Biochemist: The target is phosphoglycerate mutase from Pseudomonadota, with this sequence: MDLILWRHAEAEPGEPDRGRRLTSKGLKQAERIAAWLESRLPDTTRILVSPADRAQQTALALGRKFRTVDELAPGMGVAALLAAAGWPDSREPVLVVGHQPTLGEAAALLLSGEAASWPVKKGALWWLSTRTRGGTTVVTLKVAIGPDLV

The starting minibinder is: SETMKELFKREYPKATPSEQFIYLTVYNAYRKSESKAENTSSKAKKRKYRKAMRKLYQMMKELAELFQ

Here is the predicted structure of the unmutated complex.
């Protein structure tokens, strides 16, 4: 199973938190990563997006249908993320658009087997692959990339 | 472990294989942090590992609620 973790791009400060929108720079960050994904992200990918406006705006750059899920809202945790994604057994790749610290905590747990708060930059994407062979599950990092590099 | 798989299935008989695997992943991380806390003489590292244990314990509670 592929699990792709995408942090929303740069957003304006302000209140209410849920209504914070992307900056002009944030819109460009989302577009750059979306363009990088276009030829690489399978058409069958399940796309799950936080209800926060900044995550919705980030996901819109893909130009694909997506599902808004409350499990990815700000303040939700790794447990809710993994359950919503159907990890480790989703038949299709899953792309989640969400928030720190949850994305970095999920990456750390899955890749290292330990609780940690790994940094994931605004607009950055971490692509994980989970394989089970002979009853053993292995998680690998296929790529970690930010909008500055694409 | 097989014992933890059996206990989990008894407690949450409707949980899917994926849900069981998520729980066991968090549980194994908890046990790893517990072992590290026990095996270090560094007070700073003990606090770090015990903090990790509290986060992981909370995750297990959340998973248990989700699987009900």
């Amino acid at each position: 199973m592929d699990l792709i973790l995408w942090r929303h791009a740069e957003a304006e400060p302000g209140e209410p938190d849920r209504g914070r929108r992307l900056t002009s720079k944030g819109l460009k960050q989302a577009e750059r990563i979306a363009a990088w994904l276009e030829s690489r992200l399978p058409d069958t990918t399940r796309i799950l997006v936080s209800p926060a406006d900044r995550a919705q705006q980030t996901a819109l750059a893909l130009g694909r249908k997506f599902r808004t899920v409350d499990e990815l809202a700000p303040g939700m945790g790794v447990a809710a993320l993994l359950a919503a994604a159907g990890w480790p057994d989703s038949r299709e790749p899953v792309l989640v658009v969400g928030h720190q610290p949850t994305l970095g905590e999920a990456a750390a747990l899955l890749l290292s087997g330990e609780a940690a708060s790994w940094p994931v930059k605004k607009g950055a994407l971490w692509w994980l692959s989970t394989r089970t062979r002979g009853g053993t599950t292995v998680v690998t990092l296929k790529v970690a990339i930010g909008p500055d590099l694409v | 472990s097989e014992t933890m798989k059996e206990l989990f299935k008894r407690e949450y008989p409707k949980a899917t294989p994926s849900e069981q695997f998520i729980y066991l992943t968090v549980y194994n991380a908890y046990r790893k942090s517990e072992s590290k806390a026990e095996n270090t003489s560094s007070k700073a590292k003990k606090r770090k590992y015990r903090k990790a244990m509290r986060k992981l314990y909370q995750m297990m509670k959340e998973l248990a609620e989700l699987f009900q």

Structural biologist: All the structures and binding effects we discuss are computed predictions, not measurements.

Biochemist: The first trial is Ser18Gly, in the binder's second helix. Ser18 lies against the target's Asp89 and hydrogen-bonds to it. What happens?

Structural biologist: Predicted binding is much weaker. Gly18 still bonds to Asp89 through its backbone, but the binder's Phe21 and Thr25 lose the target's Trp87. Flexible glycine may loosen this stretch of helix. The starting design remains the running best.

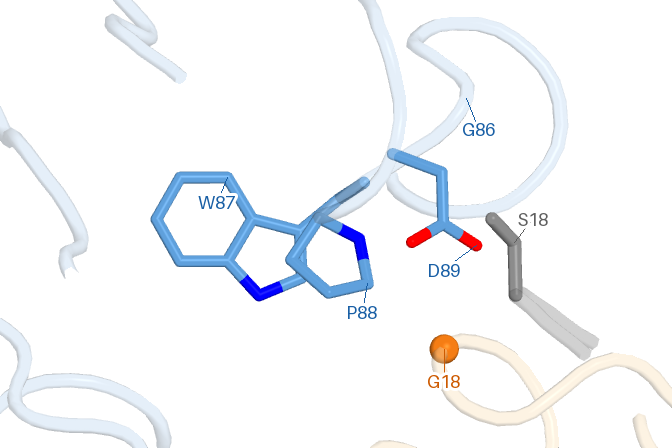
Ser18Gly near the target's Trp87, Pro88 and Asp89, with the old side chain gray, the new one orange and target residues blue. Here and below, any dashes link polar atoms that lie close in one sampled model; the text counts only contacts that most of the models share.

Biochemist: What about Glu19Gln + Met60Phe, in the second and third helices? Neither original residue has a lasting hold on the target.

Structural biologist: The pair scores above the start and becomes the running best. Neither new residue settles on the target either, but the binder's Met59 gains the target's Ala79 and Leu109, and its Leu66 gains Ala79, while Thr25 and Lys32 lose contacts. The effect is probably indirect, and I can't credit either edit alone.

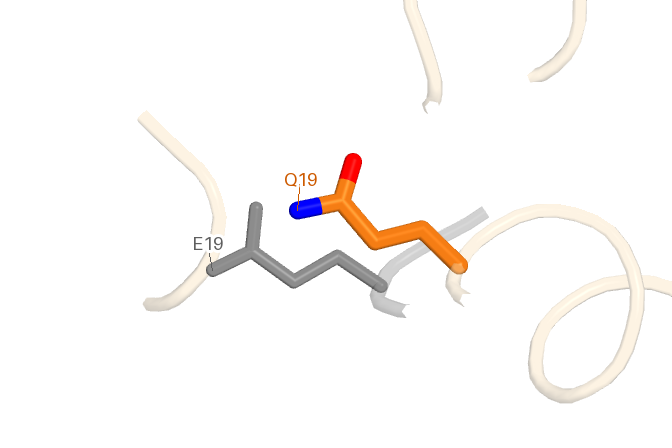
Glu19Gln, with no target residue close enough to be drawn.

Biochemist: Next is Ile22Lys + Ala29Ser. Ile22 rests on the target's Leu82 and Trp87, while Ala29 only grazes its Leu109, Gly113 and Glu114.

Structural biologist: Computed binding goes down sharply, so both are dropped. Lys22 keeps those neighbours, adds Ala83 and hydrogen-bonds to Trp87's backbone, and Ser29 bonds to Gly113's backbone. The new bonds may not repay the cost of stripping water from polar groups, particularly a charge beside a hydrophobic patch.

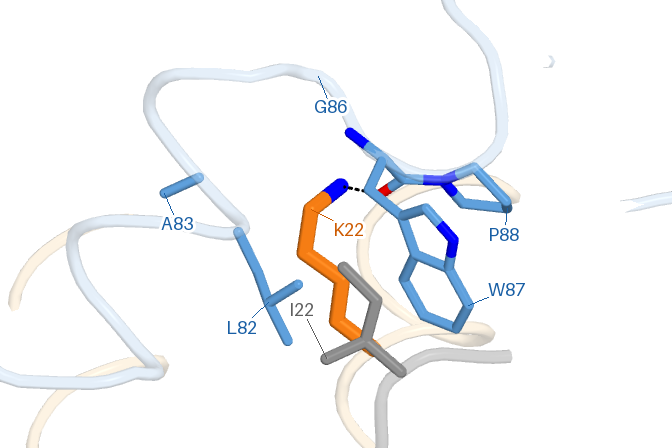
Ile22Lys beside the target's Leu82, Ala83 and Trp87.

Biochemist: And Thr25Ile + Phe67Tyr? Thr25 touches the target's Leu109, and Phe67 just brushes its Ala83.

Structural biologist: This design is expected to be a stronger binder, and it is the new running best. Ile25 spans the target's Trp87 and Leu109, whereas Tyr67 makes no persistent contact. Replacing a hydroxyl with more hydrocarbon plausibly suits that greasy surface, though the trial doesn't separate the edits.

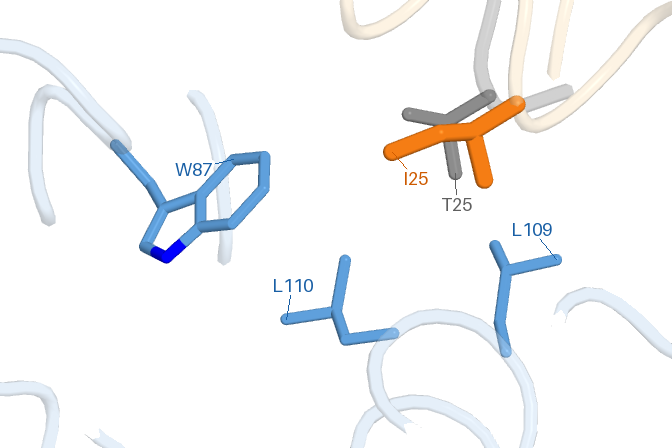
Thr25Ile among the target's Trp87, Leu109 and Leu110.

Biochemist: Then comes Ile25Val + Lys32Phe. Ile25 has that span across Trp87 and Leu109, and Lys32 lies along the target's Glu114.

Structural biologist: It scores far below the running best. Val25 keeps Leu109 but loses Trp87. Phe32 still touches Glu114, but the salt bridge from the binder's Lys36 to Glu114 disappears. Valine may be too short, the ring may disturb the charged edge, or both.

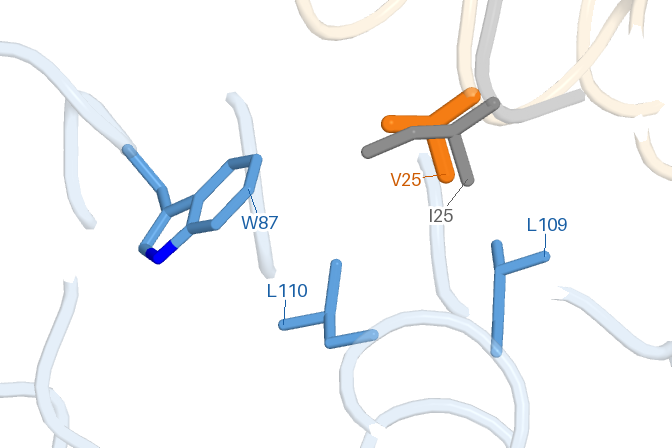
Ile25Val with the target's Trp87, Leu109 and Leu110.

Biochemist: How does Phe21Ser + Ile25Leu fare? Phe21 covers the target's Trp87 and Thr137, and Ile25 is still on Trp87 and Leu109.

Structural biologist: These edits are expected to hurt, so the running best stands. Leu25 keeps the same partners, but Ser21 touches only the target's Pro88. I suspect the missing aromatic surface, although leucine's different shape could contribute.

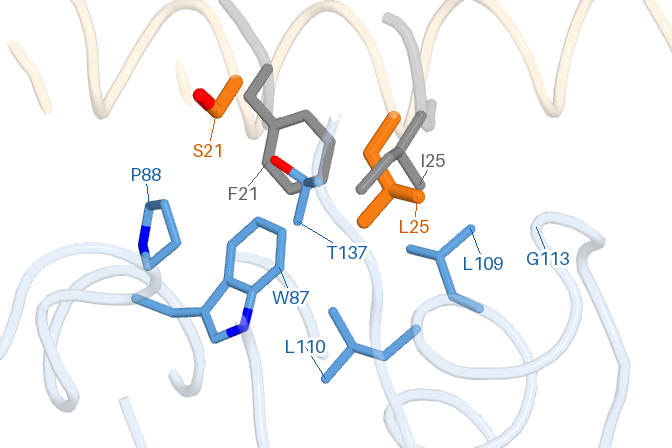
Phe21Ser + Ile25Leu near the target's Trp87, Pro88, Leu109 and Thr137.

Biochemist: Now Ile25Ser + Ala29Leu. Ile25 contacts Trp87 and Leu109, and Ala29 skims the target's Leu109 and Gly113 through Ala115.

Structural biologist: Predicted binding is far weaker. The binder's placement is too uncertain for me to describe contacts. Serine may give up a hydrophobic anchor while leucine crowds a tight spot, but either could dominate.

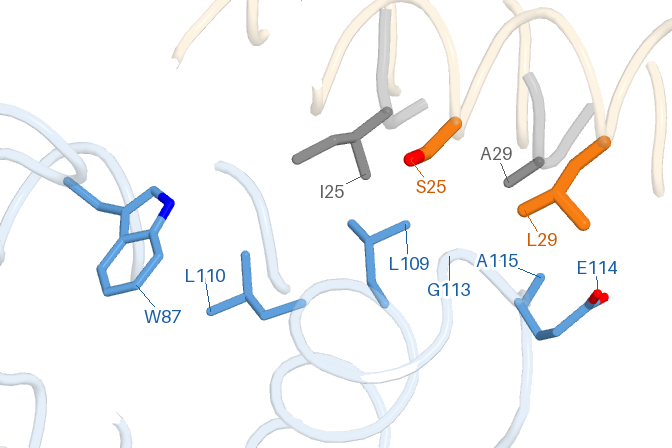
Ile25Ser + Ala29Leu near the target's Trp87, Leu109, Gly113 and Glu114.

Biochemist: What does Leu63Pro do? Leu63 sits in the third helix, against the target's Ala79.

Structural biologist: Computed binding drops steeply, and no reliable bound arrangement emerges. Proline lacks the backbone hydrogen a helix needs, so it probably distorts the helix that faces Ala79.

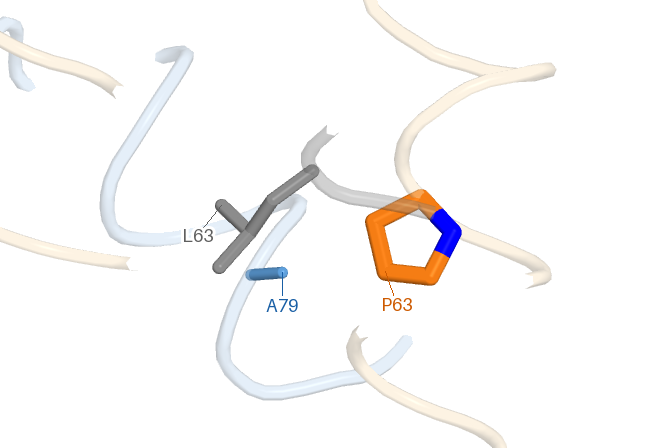
Leu63Pro next to the target's Ala79.

Biochemist: Take Ala29Met + Met59Phe. Ala29 lightly touches the target around Gly113, and Met59 nestles against its Val78, Ala79 and Leu109.

Structural biologist: That is expected to be a much weaker binder, again without a trustworthy placement. Methionine is much longer than alanine, and phenylalanine is more rigid than methionine, so crowding at either site is plausible. Neither edit is kept.

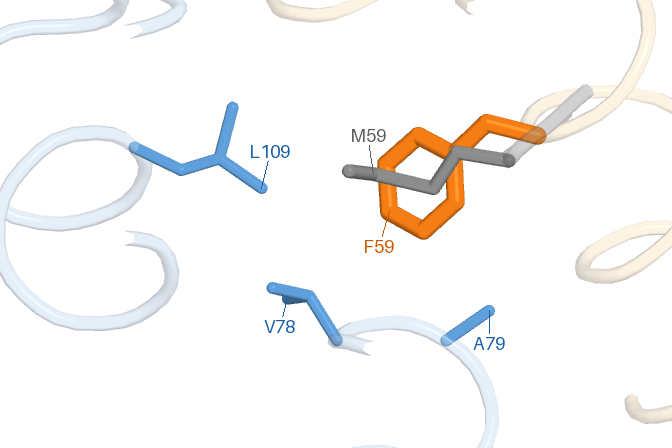
Met59Phe facing the target's Val78, Ala79 and Leu109.

Biochemist: Ser18Gly comes up again, now on the running best. Here Ser18 touches the target's Pro88 and hydrogen-bonds to Asp89.

Structural biologist: This time it scores above the running best and replaces it. Gly18 has only faint contact with Pro88 and Asp89, while the binder's Phe21 gains the target's Val139. Perhaps, with Ile25 now holding Trp87, the helix can resettle without losing its grip. That is an inference, since other positions also differ from the start, but the edit's predicted effect clearly depends on its background.

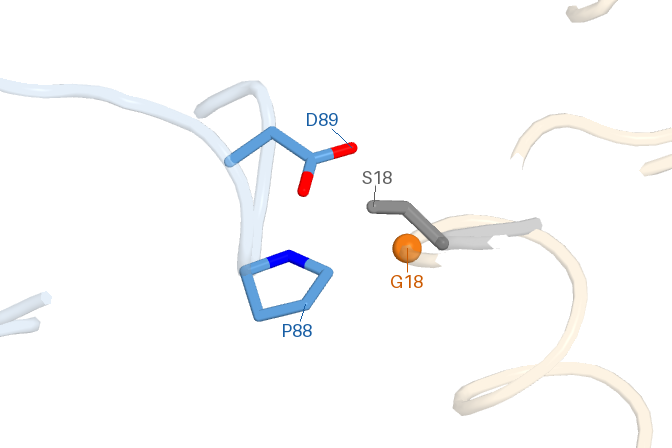
Ser18Gly beside the target's Pro88 and Asp89.

Biochemist: What about Lys32Thr + Met59Ile? Lys32 touches the target's Glu114, and Met59 its Val78, Ala79 and Leu109.

Structural biologist: Predicted binding is about the same, and the running best stays. Thr32 still meets Glu114, while Ile59 hardly reaches Val78 and Ala79. Unless the edits offset each other, neither the charge at 32 nor methionine's full reach seems essential.

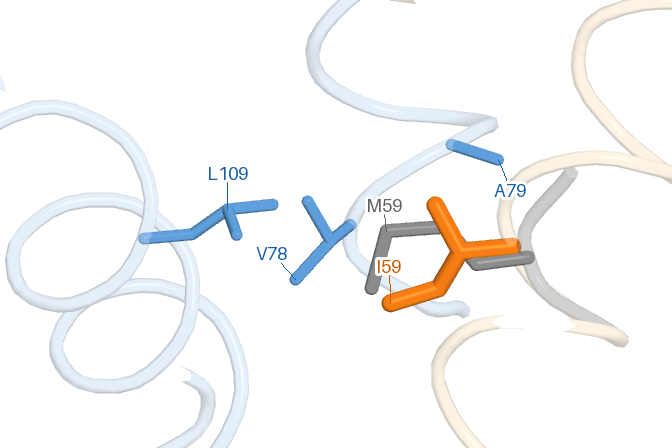
Met59Ile near the target's Val78, Ala79 and Leu109.

Biochemist: Next, Val26Met + Leu66Ile. Val26 grazes the target's Leu109, and Leu66 leans on its Ala79 and Ala83.

Structural biologist: The pair scores level with the running best and isn't carried forward. Met26 makes fuller contact with Leu109, while Ile66 keeps only Ala83. These may be roughly equivalent ways of covering nonpolar surface.

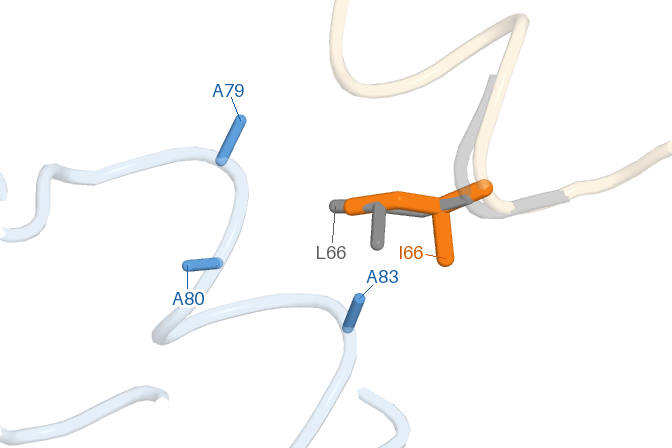
Leu66Ile by the target's Ala79, Ala80 and Ala83.

Biochemist: And Ile22Leu + Lys32Leu? Ile22 now rests on the target's Trp87 and Pro88, and Lys32 on its Glu114.

Structural biologist: Computed binding hardly moves, so nothing is adopted. Leu22 keeps Trp87 and trades Pro88 for Leu82, and Leu32 stays against Glu114. Position 22 appears to accept a similar hydrophobic side chain, which fits the idea that lysine's charge was unwelcome there.

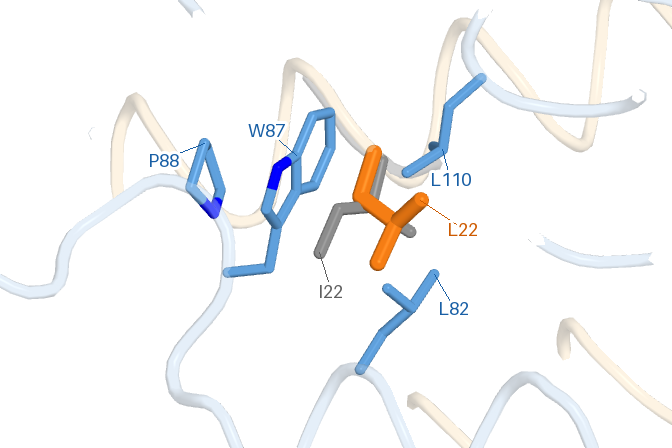
Ile22Leu among the target's Leu82, Trp87 and Pro88.

Biochemist: Then Met59Val + Leu66Ile. Met59 contacts the target's Val78, Ala79 and Leu109, and Leu66 its Ala79 and Ala83.

Structural biologist: They are expected to make little difference, and the running best holds. Val59 only brushes Ala79, while Ile66 keeps both alanines. The contacts don't explain why giving up so much packing at 59 costs so little.

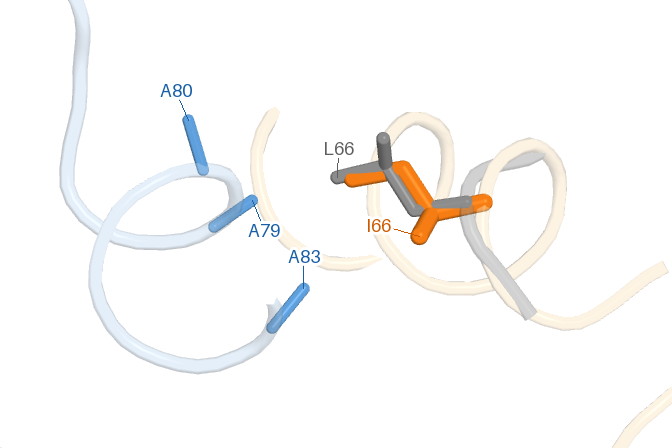
Leu66Ile with the target's Ala79, Ala80 and Ala83.

Biochemist: What does Ala29Asn do on its own? Ala29 has just its light touch on the target's Leu109 and Gly113 through Ala115.

Structural biologist: It is expected to hurt, so alanine stays. Asn29 hydrogen-bonds to the backbone of Gly113 and Ala115 and presses against Glu114 and Ala115, and the binder's Lys32 forms a salt bridge with Glu114. However, Ile25 loses the target's Trp87 and Ile22 loses its Pro88. The larger residue may lever the helix off its hydrophobic seat. Serine, leucine and methionine here also accompanied weaker predicted binding, though each came with another edit.

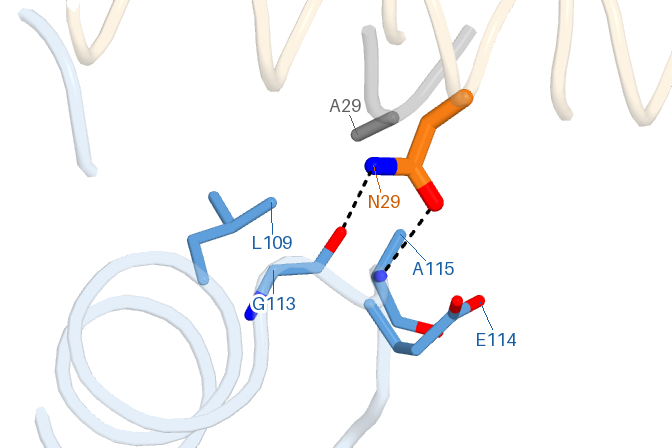
Ala29Asn beside the target's Gly113, Glu114 and Ala115.

Biochemist: Consider Glu62Asp + Leu66Phe. Both original residues touch the target's Ala79, and Leu66 also reaches Ala83.

Structural biologist: Predicted binding is essentially unchanged, leaving the running best in place. The shorter Asp62 scarcely reaches Ala79, while Phe66 spreads across Ala79, Ala80 and Ala83. That alanine-rich surface seems open enough to take a ring, with no net benefit in this pairing.

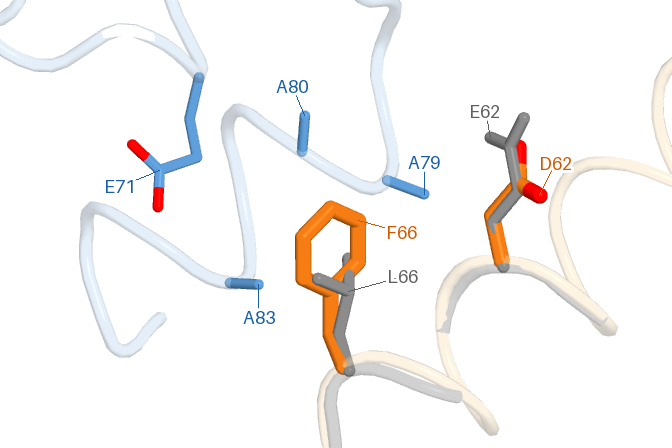
Glu62Asp + Leu66Phe near the target's Ala79, Ala80 and Ala83.

Biochemist: How about Gln19Leu + Phe21His? Gln19 is in marginal contact with the target's Asp89, and Phe21 covers its Trp87, Thr137 and Val139.

Structural biologist: Computed binding goes down, and both are discarded. Leu19 finds no lasting partner, and His21 keeps Trp87 and Thr137 but loses Val139. As with serine, a smaller, more polar residue at 21 probably covers this patch less well, though Leu19 may share the blame.

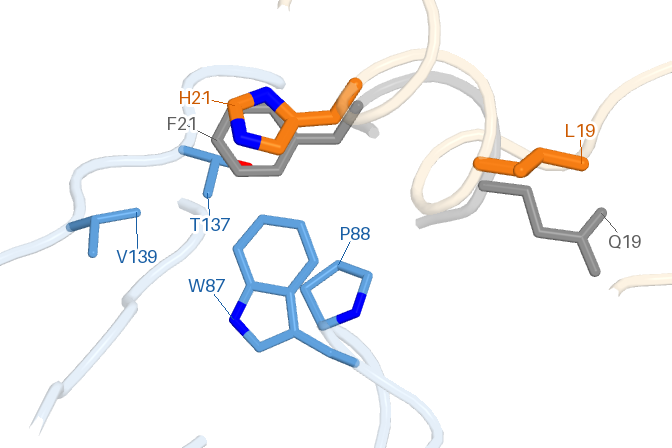
Gln19Leu + Phe21His near the target's Trp87, Thr137 and Val139.

Biochemist: And Thr16Asn + Lys55Ala? Thr16, in a binder loop, grazes the target's Asp89, and Lys55 forms a salt bridge with its Glu105.

Structural biologist: The design scores about even with the running best, which stays. Asn16 grazes Asp89 too, and Ala55 leaves Glu105 unpaired. The bridge may contribute little because water competes well for such charges.

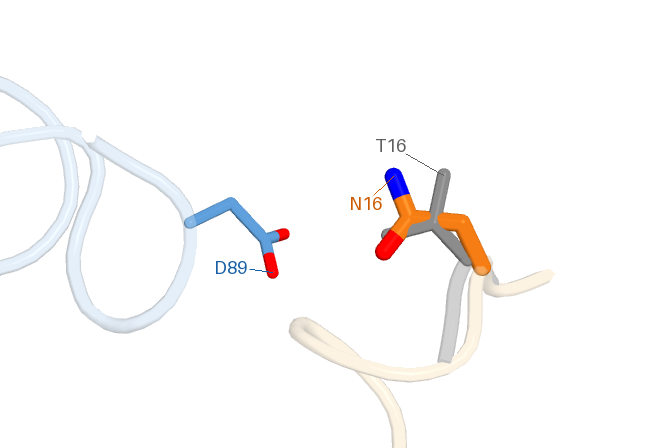
Thr16Asn next to the target's Asp89.

Biochemist: Which design is best overall?

Structural biologist: The one carrying Ser18Gly + Glu19Gln + Thr25Ile + Met60Phe + Phe67Tyr. Its predicted binding is far stronger than the start's, and its interface is modelled with confidence. Its sequence is: SETMKELFKREYPKATPGQQFIYLIVYNAYRKSESKAENTSSKAKKRKYRKAMRKLYQMFKELAELYQ

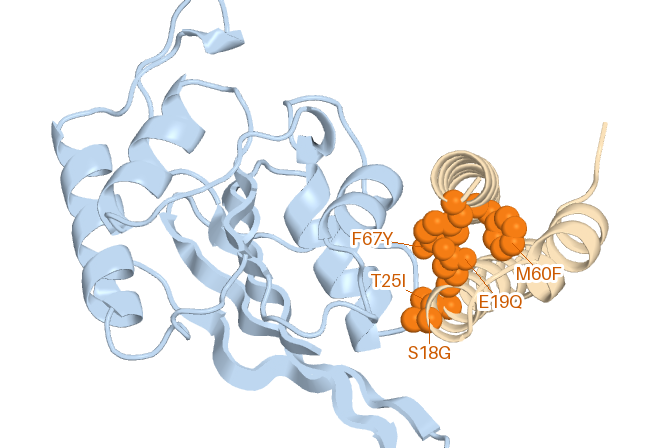
The whole final complex, with the target pale blue, the binder pale orange and the side chains that differ from the start as orange spheres.

Biochemist: So what does this target want from a binder?

Structural biologist: The predictions favor hydrophobic coverage of the target's Trp87 and Leu109 from the binder's second helix. That means a large nonpolar ring at 21, reaching toward the target's Thr137 and Val139, isoleucine or leucine at 22, and isoleucine at 25. Position 29 does best as alanine, close to the target's Gly113. Glycine at 18 is favored only in the later background.

The binder's third helix lies against the target's Val78, Ala79 and Ala83 through Met59, Glu62, Leu63 and Leu66, with Leu56 on its Ala115. Position 59 tolerates smaller aliphatic residues, and 66 takes several hydrophobic shapes. Among the binder's lysines, Lys32 and Lys55 appear replaceable, while Lys36 pairs with the target's Glu114 but is never edited.

The predictions argue against proline in the third helix and larger residues at 29. Less firmly, since those edits came in pairs, they disfavor polar or charged residues at 21, 22 and 25, valine at 25, and phenylalanine at 32 or 59. Extra hydrogen bonds don't appear to make up for disturbed packing around Trp87.